# Nanobody variants against a Mycobacteriales acyl carrier protein

The target is an acyl carrier protein from Mycobacteriales.

Target sequence: MNDLQGAEDRVRGALNTALAGKVDLSGLGASDNLFDAGMTSHQTVQVMLALEDEFDVEFPDDRLNKATFSSIGSMVEALKDLA

Starting nanobody, numbered sequentially rather than by an antibody scheme: QVQLQESGGGLVQAGGSLRLSCAASERKSGPRQVGWFRQGPGKEREFAAAIVISFGVTYYADSVKGRFTISRDNDKNTVYLQMNSLKPDDTAVYYCAAPRRLSRNFYPNERGYDYWGQGTQVTVSS

Co-folded model of the target and the binder:
Amino acid sequence: MNDLQGAEDRVRGALNTALAGKVDLSGLGASDNLFDAGMTSHQTVQVMLALEDEFDVEFPDDRLNKATFSSIGSMVEALKDLA
Amino acid sequence: QVQLQESGGGLVQAGGSLRLSCAASERKSGPRQVGWFRQGPGKEREFAAAIVISFGVTYYADSVKGRFTISRDNDKNTVYLQMNSLKPDDTAVYYCAAPRRLSRNFYPNERGYDYWGQGTQVTVSS
Repeated sequence: MNDLQGAEDRVRGALNTALAGKVDLSGLGASDNLFDAGMTSHQTVQVMLALEDEFDVEFPDDRLNKATFSSIGSMVEALKDLA
Repeated sequence: QVQLQESGGGLVQAGGSLRLSCAASERKSGPRQVGWFRQGPGKEREFAAAIVISFGVTYYADSVKGRFTISRDNDKNTVYLQMNSLKPDDTAVYYCAAPRRLSRNFYPNERGYDYWGQGTQVTVSS
């Protein structure tokens, strides 16, 4: 799978599920900072779990940091090397 | 293939404090999540606290919030449970546990935990 758009769509879906509407993703681009948009540290854990379920992967320790989960784009990049 | 060992249990007077430790076996990396569960006499095992190691995110059962603090020392693969203002109802065998990988069962579901320590007894006398 080389489709960055497909991966971004799957990430957005997982975010909507994990965040349950508590963070408004409408209007956010791939580079927009999710923590600035209101995502909390506890929600980051839910997002990580949802991504691992969606992509059937386990993030390595060096990816479990705020930078990886700061934007949709950073999540897509982290997942490309795993999937 | 994570091995977990609890320590720090004992007898303490009500209002006192104890600090439990959960040490993981030597490995390239430790568990991603550690939970503490407890089982009092004649009771079902119940969730007490958990930490997601990489982010330091913590979770607590309502019955221990404000009295227990879970923390980590990543350099030593050790998780601590500081227990303050102990009550007789806190008397239990305390277990630390870790999943094979991080799961959505981080709180309060013990089914999400695959590796369990042998437990350490905490007894709080009135």

All structures and binding outcomes described here are computational predictions, not experimental measurements.

## CDR2 and CDR3 along the target surface

The first variant combines Y59H in CDR2 with F106D in CDR3, and it ranks far lower than the starting nanobody, which remains the working design. Originally, binder Tyr59 rests against target His42 and binder Phe106 against target Leu49. The variant cannot be placed reliably. A carboxylate beside leucine is plausibly unfavorable, but the two mutations' effects cannot be separated.

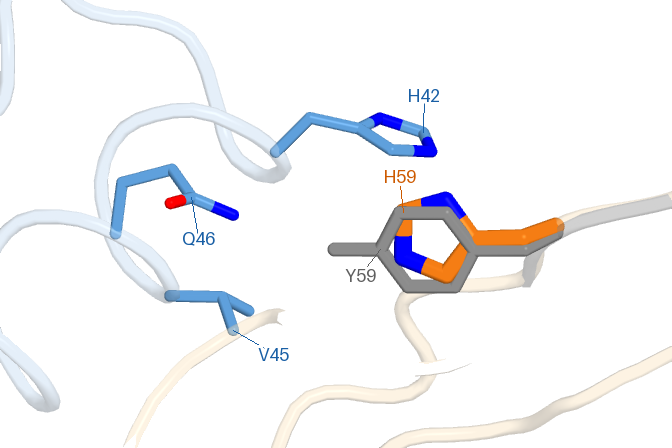
Y59H near target His42, Val45 and Gln46, with the old side chain in gray, the new one in orange and target residues in blue. Only one of the repeated predictions is pictured each time, with dashes for its possible hydrogen bonds; the text follows the consensus of the predictions, so the two can differ.

With R104V in CDR3, computed binding goes down. Arg104 only grazes target Leu49 and Asp53, and valine makes similarly faint contact with Gln46 and Leu49. Binder Phe106 also loses its packing against Leu49, so the cost may be indirect.

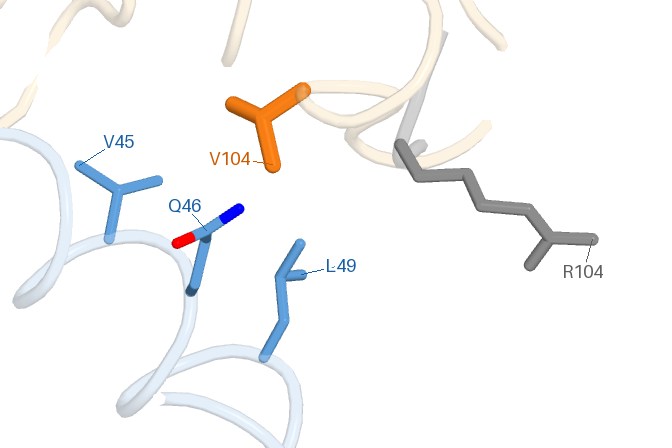
R104V beside target Val45, Gln46 and Leu49.

R101Y, in the same loop, ranks lower. Arg101 lies against target Glu58, whereas the tyrosine variant has no dependable placement. A positive side chain probably suits this acidic neighbor better than an aromatic ring.

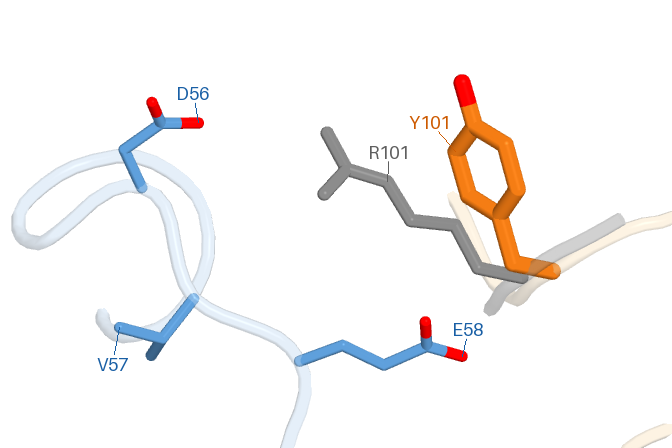
R101Y with target Asp56, Val57 and Glu58.

Pairing the CDR2 mutations S54R and V57T sends computed binding sharply down. Binder Ser54 meets target Leu64, and binder Val57 sits against target Ser41, His42 and Val45. The variant's position is uncertain, and either arginine's bulk or threonine's polarity could be responsible.

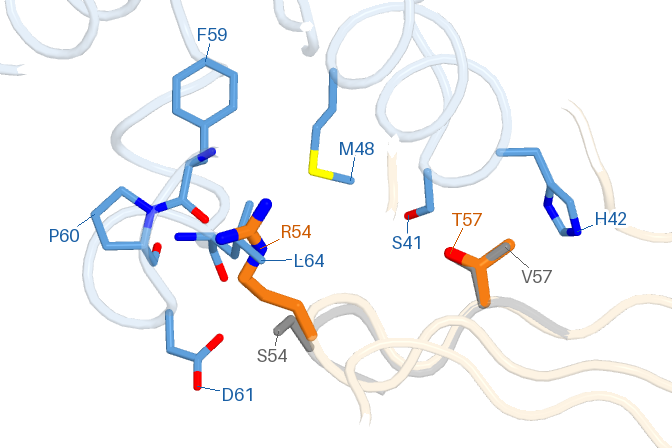
S54R and V57T among target residues including Ser41, His42, Asp61 and Leu64.

Y59I alone ranks far lower. The binder's tyrosine packing against target His42 gives way to a poorly defined complex. This suggests that a flat ring suits the histidine better than a branched aliphatic group does.

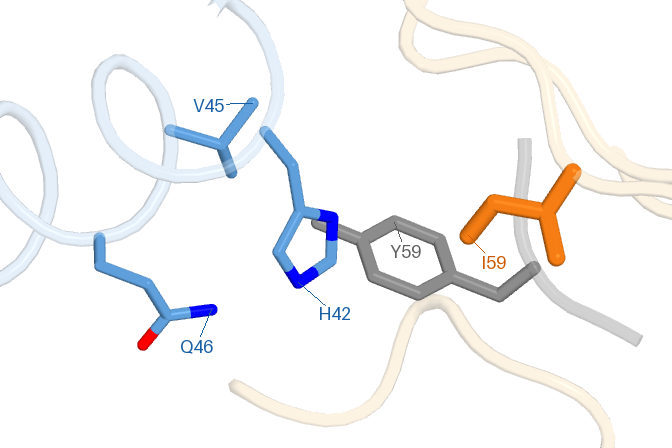
Y59I next to target His42, Val45 and Gln46.

## The CDR2 tip and target Leu64

Computed binding goes down with S54G. Serine packs against target Leu64, but glycine only brushes Leu64 and Asn65. Removing the side chain probably sacrifices that packing and may also loosen the loop.

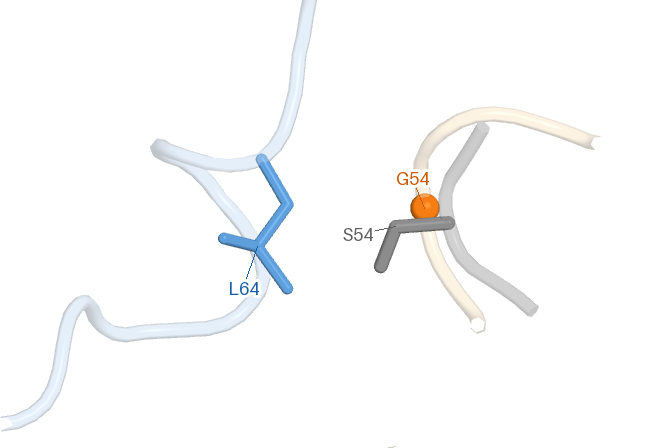
S54G beside target Leu64.

F55L ranks higher and becomes the working design. Phe55 reaches target Thr44, Met48, Leu64, Asn65 and Phe69, while leucine keeps only Leu64 and Asn65. The narrower set of contacts does not itself explain the gain, although a smaller, more flexible hydrophobic group may fit with less strain.

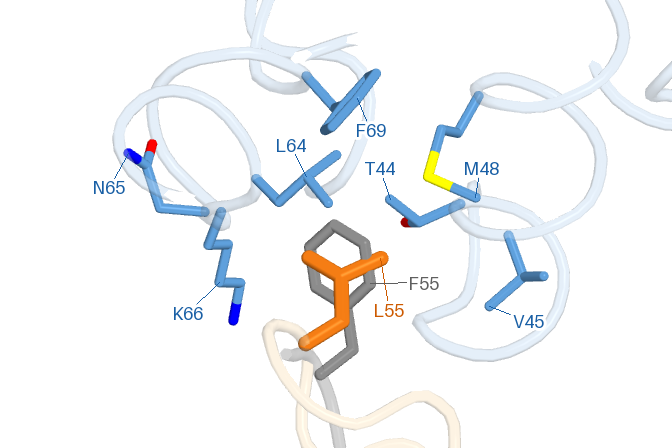
F55L amid target Thr44, Met48, Leu64, Asn65 and Phe69.

At the same position, L55V takes computed binding steeply down. Leucine's packing against target Leu64 and Asn65 is replaced by an unreliable placement. Valine is shorter and branches next to the backbone, so it may fail to reach these loop residues.

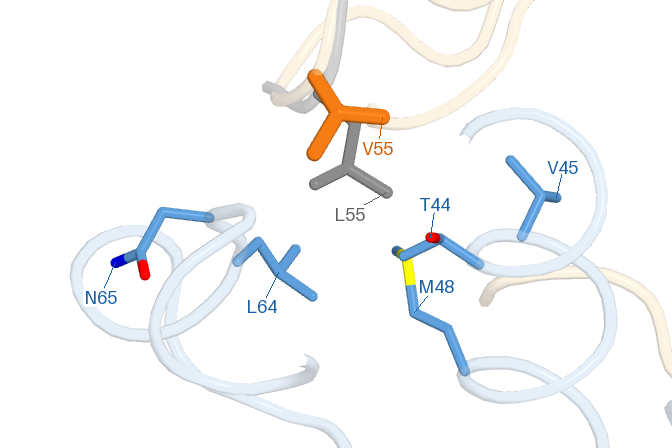
L55V with target Met48, Leu64 and Asn65.

The variant carrying V57L and R101L ranks far lower. In the working design, binder Val57 fits against target Ser41, His42 and Val45, while Arg101 now only skims target Glu58. No trustworthy arrangement emerges for the variant, leaving both crowding at 57 and loss of charge at 101 as possible causes.

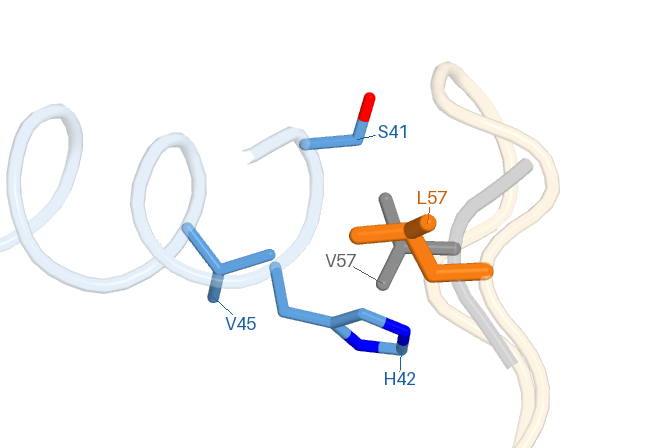
V57L near target Ser41, His42 and Val45.

When L55K is introduced, computed binding goes down by a wide margin. Unlike leucine, which lies against target Leu64 and Asn65, lysine yields no well-defined complex. Its charge is probably costly to bury in this largely nonpolar patch.

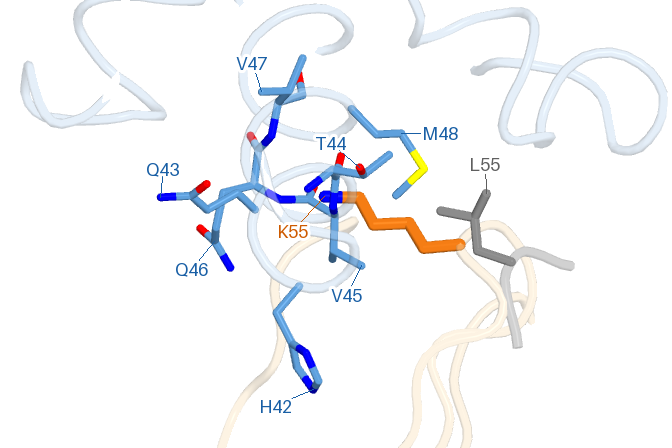
L55K alongside the target stretch from His42 to Met48.

## The acidic patch and the target helix

R32N in CDR1, together with L102V in CDR3, ranks far lower. The nanobody shifts on the target. Arg32's salt bridges to target Glu52 and Glu58 give way to an asparagine contact with Asp61, and binder residue 102 moves from target Leu49 to Met48 and Leu64.

Elsewhere, binder Val52 loses target Val45, and Arg104 loses a salt bridge to target Asp53. Binder Ser54 trades its packing against Leu64 for a hydrogen bond to that residue's backbone, while Arg101 gains packing and a salt bridge with Glu58. These gains evidently do not compensate. Arg32 may anchor the original orientation, though its role is not isolated.

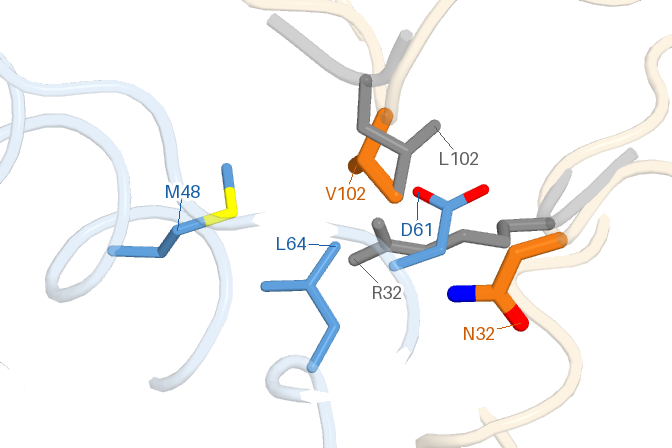
R32N and L102V with target Met48, Asp61 and Leu64.

Computed binding also goes far down with V57H and F106N. Both original side chains touch target Val45, with binder Val57 also meeting Ser41 and His42, and Phe106 meeting Leu49. The variant has no credible placement, perhaps because more polar groups cover the helix's hydrophobic face poorly.

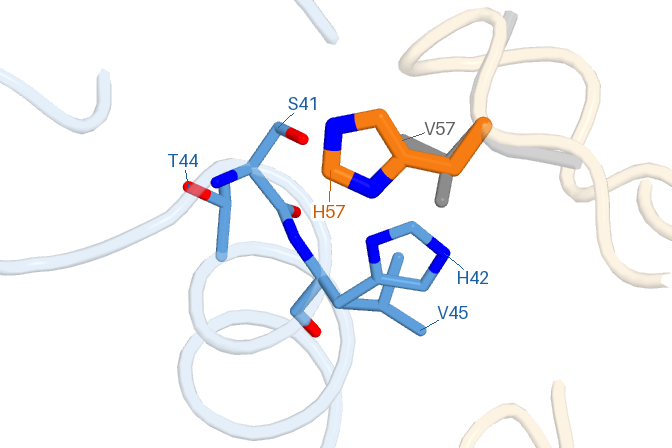
V57H beside target Ser41, His42, Thr44 and Val45.

## CDR2 between target Val45 and Leu64

Combining V52I with the reversion L55F gives a variant that ranks far lower. Binder Val52 normally contacts target Val45, and Leu55 contacts target Leu64 and Asn65, but the new contacts cannot be assigned reliably. Phenylalanine is already known to be less favored at 55, and the larger drop here suggests an added cost from isoleucine.

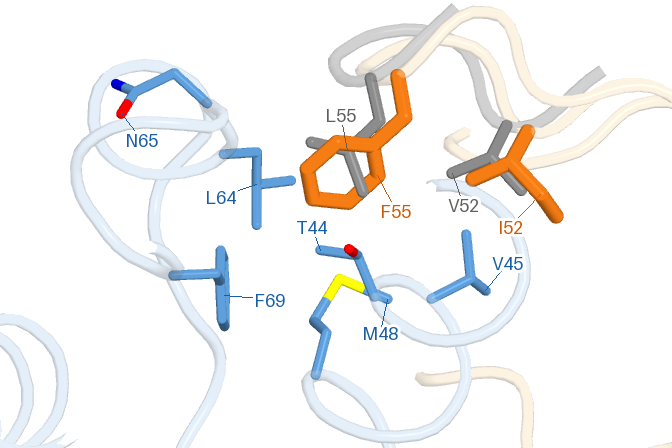
V52I and L55F near target Val45, Met48, Leu64 and Phe69.

S54T with V57N drives computed binding strongly down. Serine's contact with target Leu64 and valine's with target Ser41, His42 and Val45 give way to an uncertain complex. Branching at 54 or a polar amide at 57 could each disturb the fit.

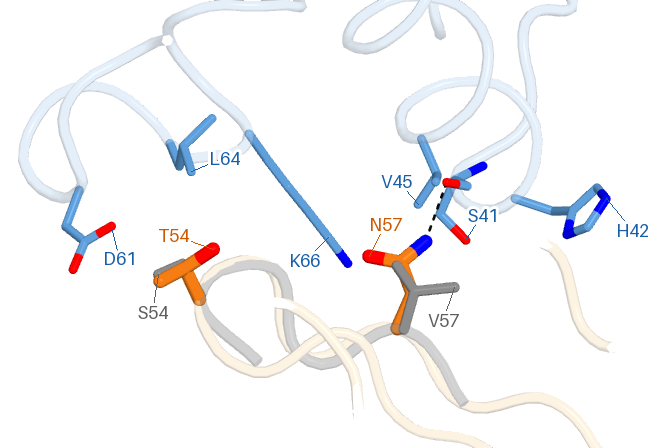
S54T and V57N with target Ser41, His42, Val45 and Leu64.

With S54A, computed binding goes up, and the mutation joins F55L in the working design. Alanine preserves the contact with target Leu64, and binder Arg101 gains a salt bridge to target Glu58. A methyl group plausibly suits leucine better than serine's hydroxyl does, while supplying packing that glycine lacks.

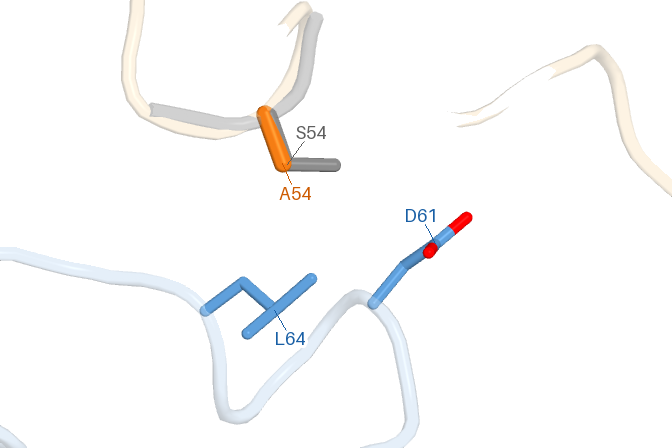
S54A next to target Asp61 and Leu64.

## The interface rim and target His42

The Y59F and R101Q variant ranks lower. The binder's new phenylalanine retains target His42 and adds Val45. Glutamine, however, makes only slight contact with target Glu58, whereas arginine forms salt bridges with both Glu58 and Asp61. The lost charge pairing is a likely cause, although removing tyrosine's hydroxyl may contribute.

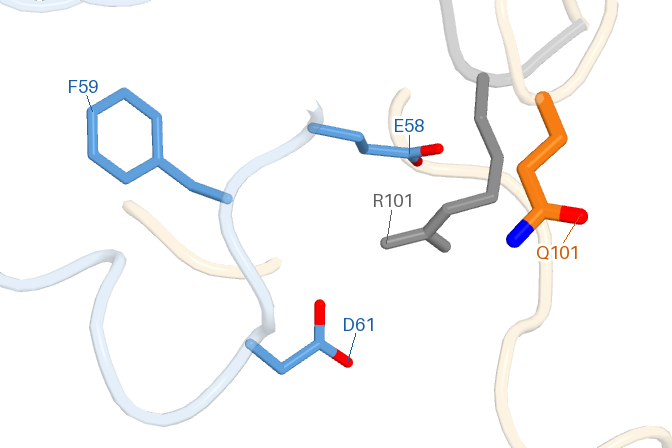
R101Q beside target Glu58, Phe59 and Asp61.

Q33A in CDR1 and S103T in CDR3 together rank far higher, and both enter the working design. Binder residue 33 has no persistent target contact before or after, and residue 103 only grazes target Leu49 in either form. The contacts therefore do not explain the gain. An effect on loop conformation is possible, but neither mutation can be credited alone.

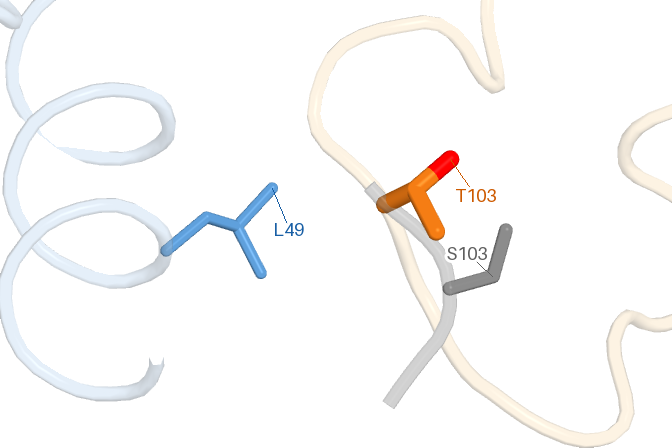
S103T near target Leu49.

Adding V52L and Y59I brings computed binding far down. Binder Leu52 still meets target Val45, and Ile59 still meets target His42, so keeping the same partners is not enough. The earlier result for Y59I alone points to loss of the ring, leaving leucine's effect unresolved.

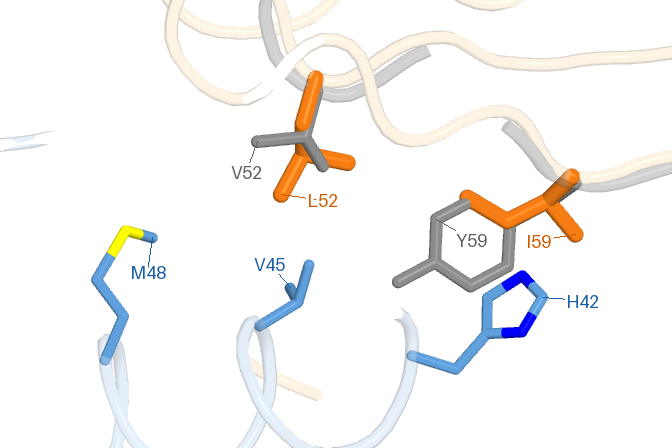
V52L and Y59I with target His42, Val45 and Met48.

## The interface as a whole

The best design carries Q33A, S54A, F55L and S103T. It ranks far higher than the starting nanobody, and its interface is predicted with confidence.

Final sequence: QVQLQESGGGLVQAGGSLRLSCAASERKSGPRAVGWFRQGPGKEREFAAAIVIALGVTYYADSVKGRFTISRDNDKNTVYLQMNSLKPDDTAVYYCAAPRRLTRNFYPNERGYDYWGQGTQVTVSS

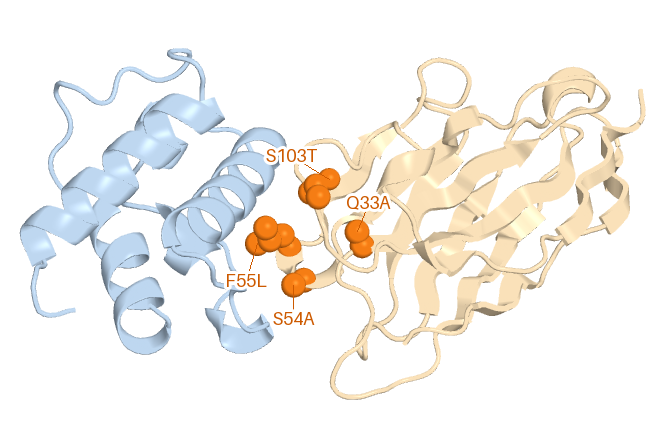
The final complex, with the target in pale blue, the binder in pale orange and side chains that differ from the start as orange spheres.

The predictions favor a closely fitted, mostly nonpolar CDR2. Binder Val52 and Val57 cover target Val45, while target His42 receives packing from Val57 and Tyr59 and a backbone hydrogen bond from Thr58. Against the target's Leu64 loop, alanine is preferred at binder position 54 and leucine at 55.

In CDR3, Leu102, Arg104 and Phe106 extend the coverage across target Val45, Gln46 and Leu49. Positive charge appears to suit the acidic patch, where binder Arg32 forms a salt bridge with Glu52 and lies against Glu58. Every variant replacing Arg101 ranks lower, although it is not among the main final contacts. Ala33 and Thr103 are favored as a pair despite making little contact.

For predicted binding, the clearest changes to avoid are glycine at 54, valine or lysine at 55, isoleucine at 59, tyrosine at 101 and valine at 104. Replacing binder Arg32, Val52, Val57, Leu102 or Phe106 also looks unfavorable, though that evidence comes only from paired mutations.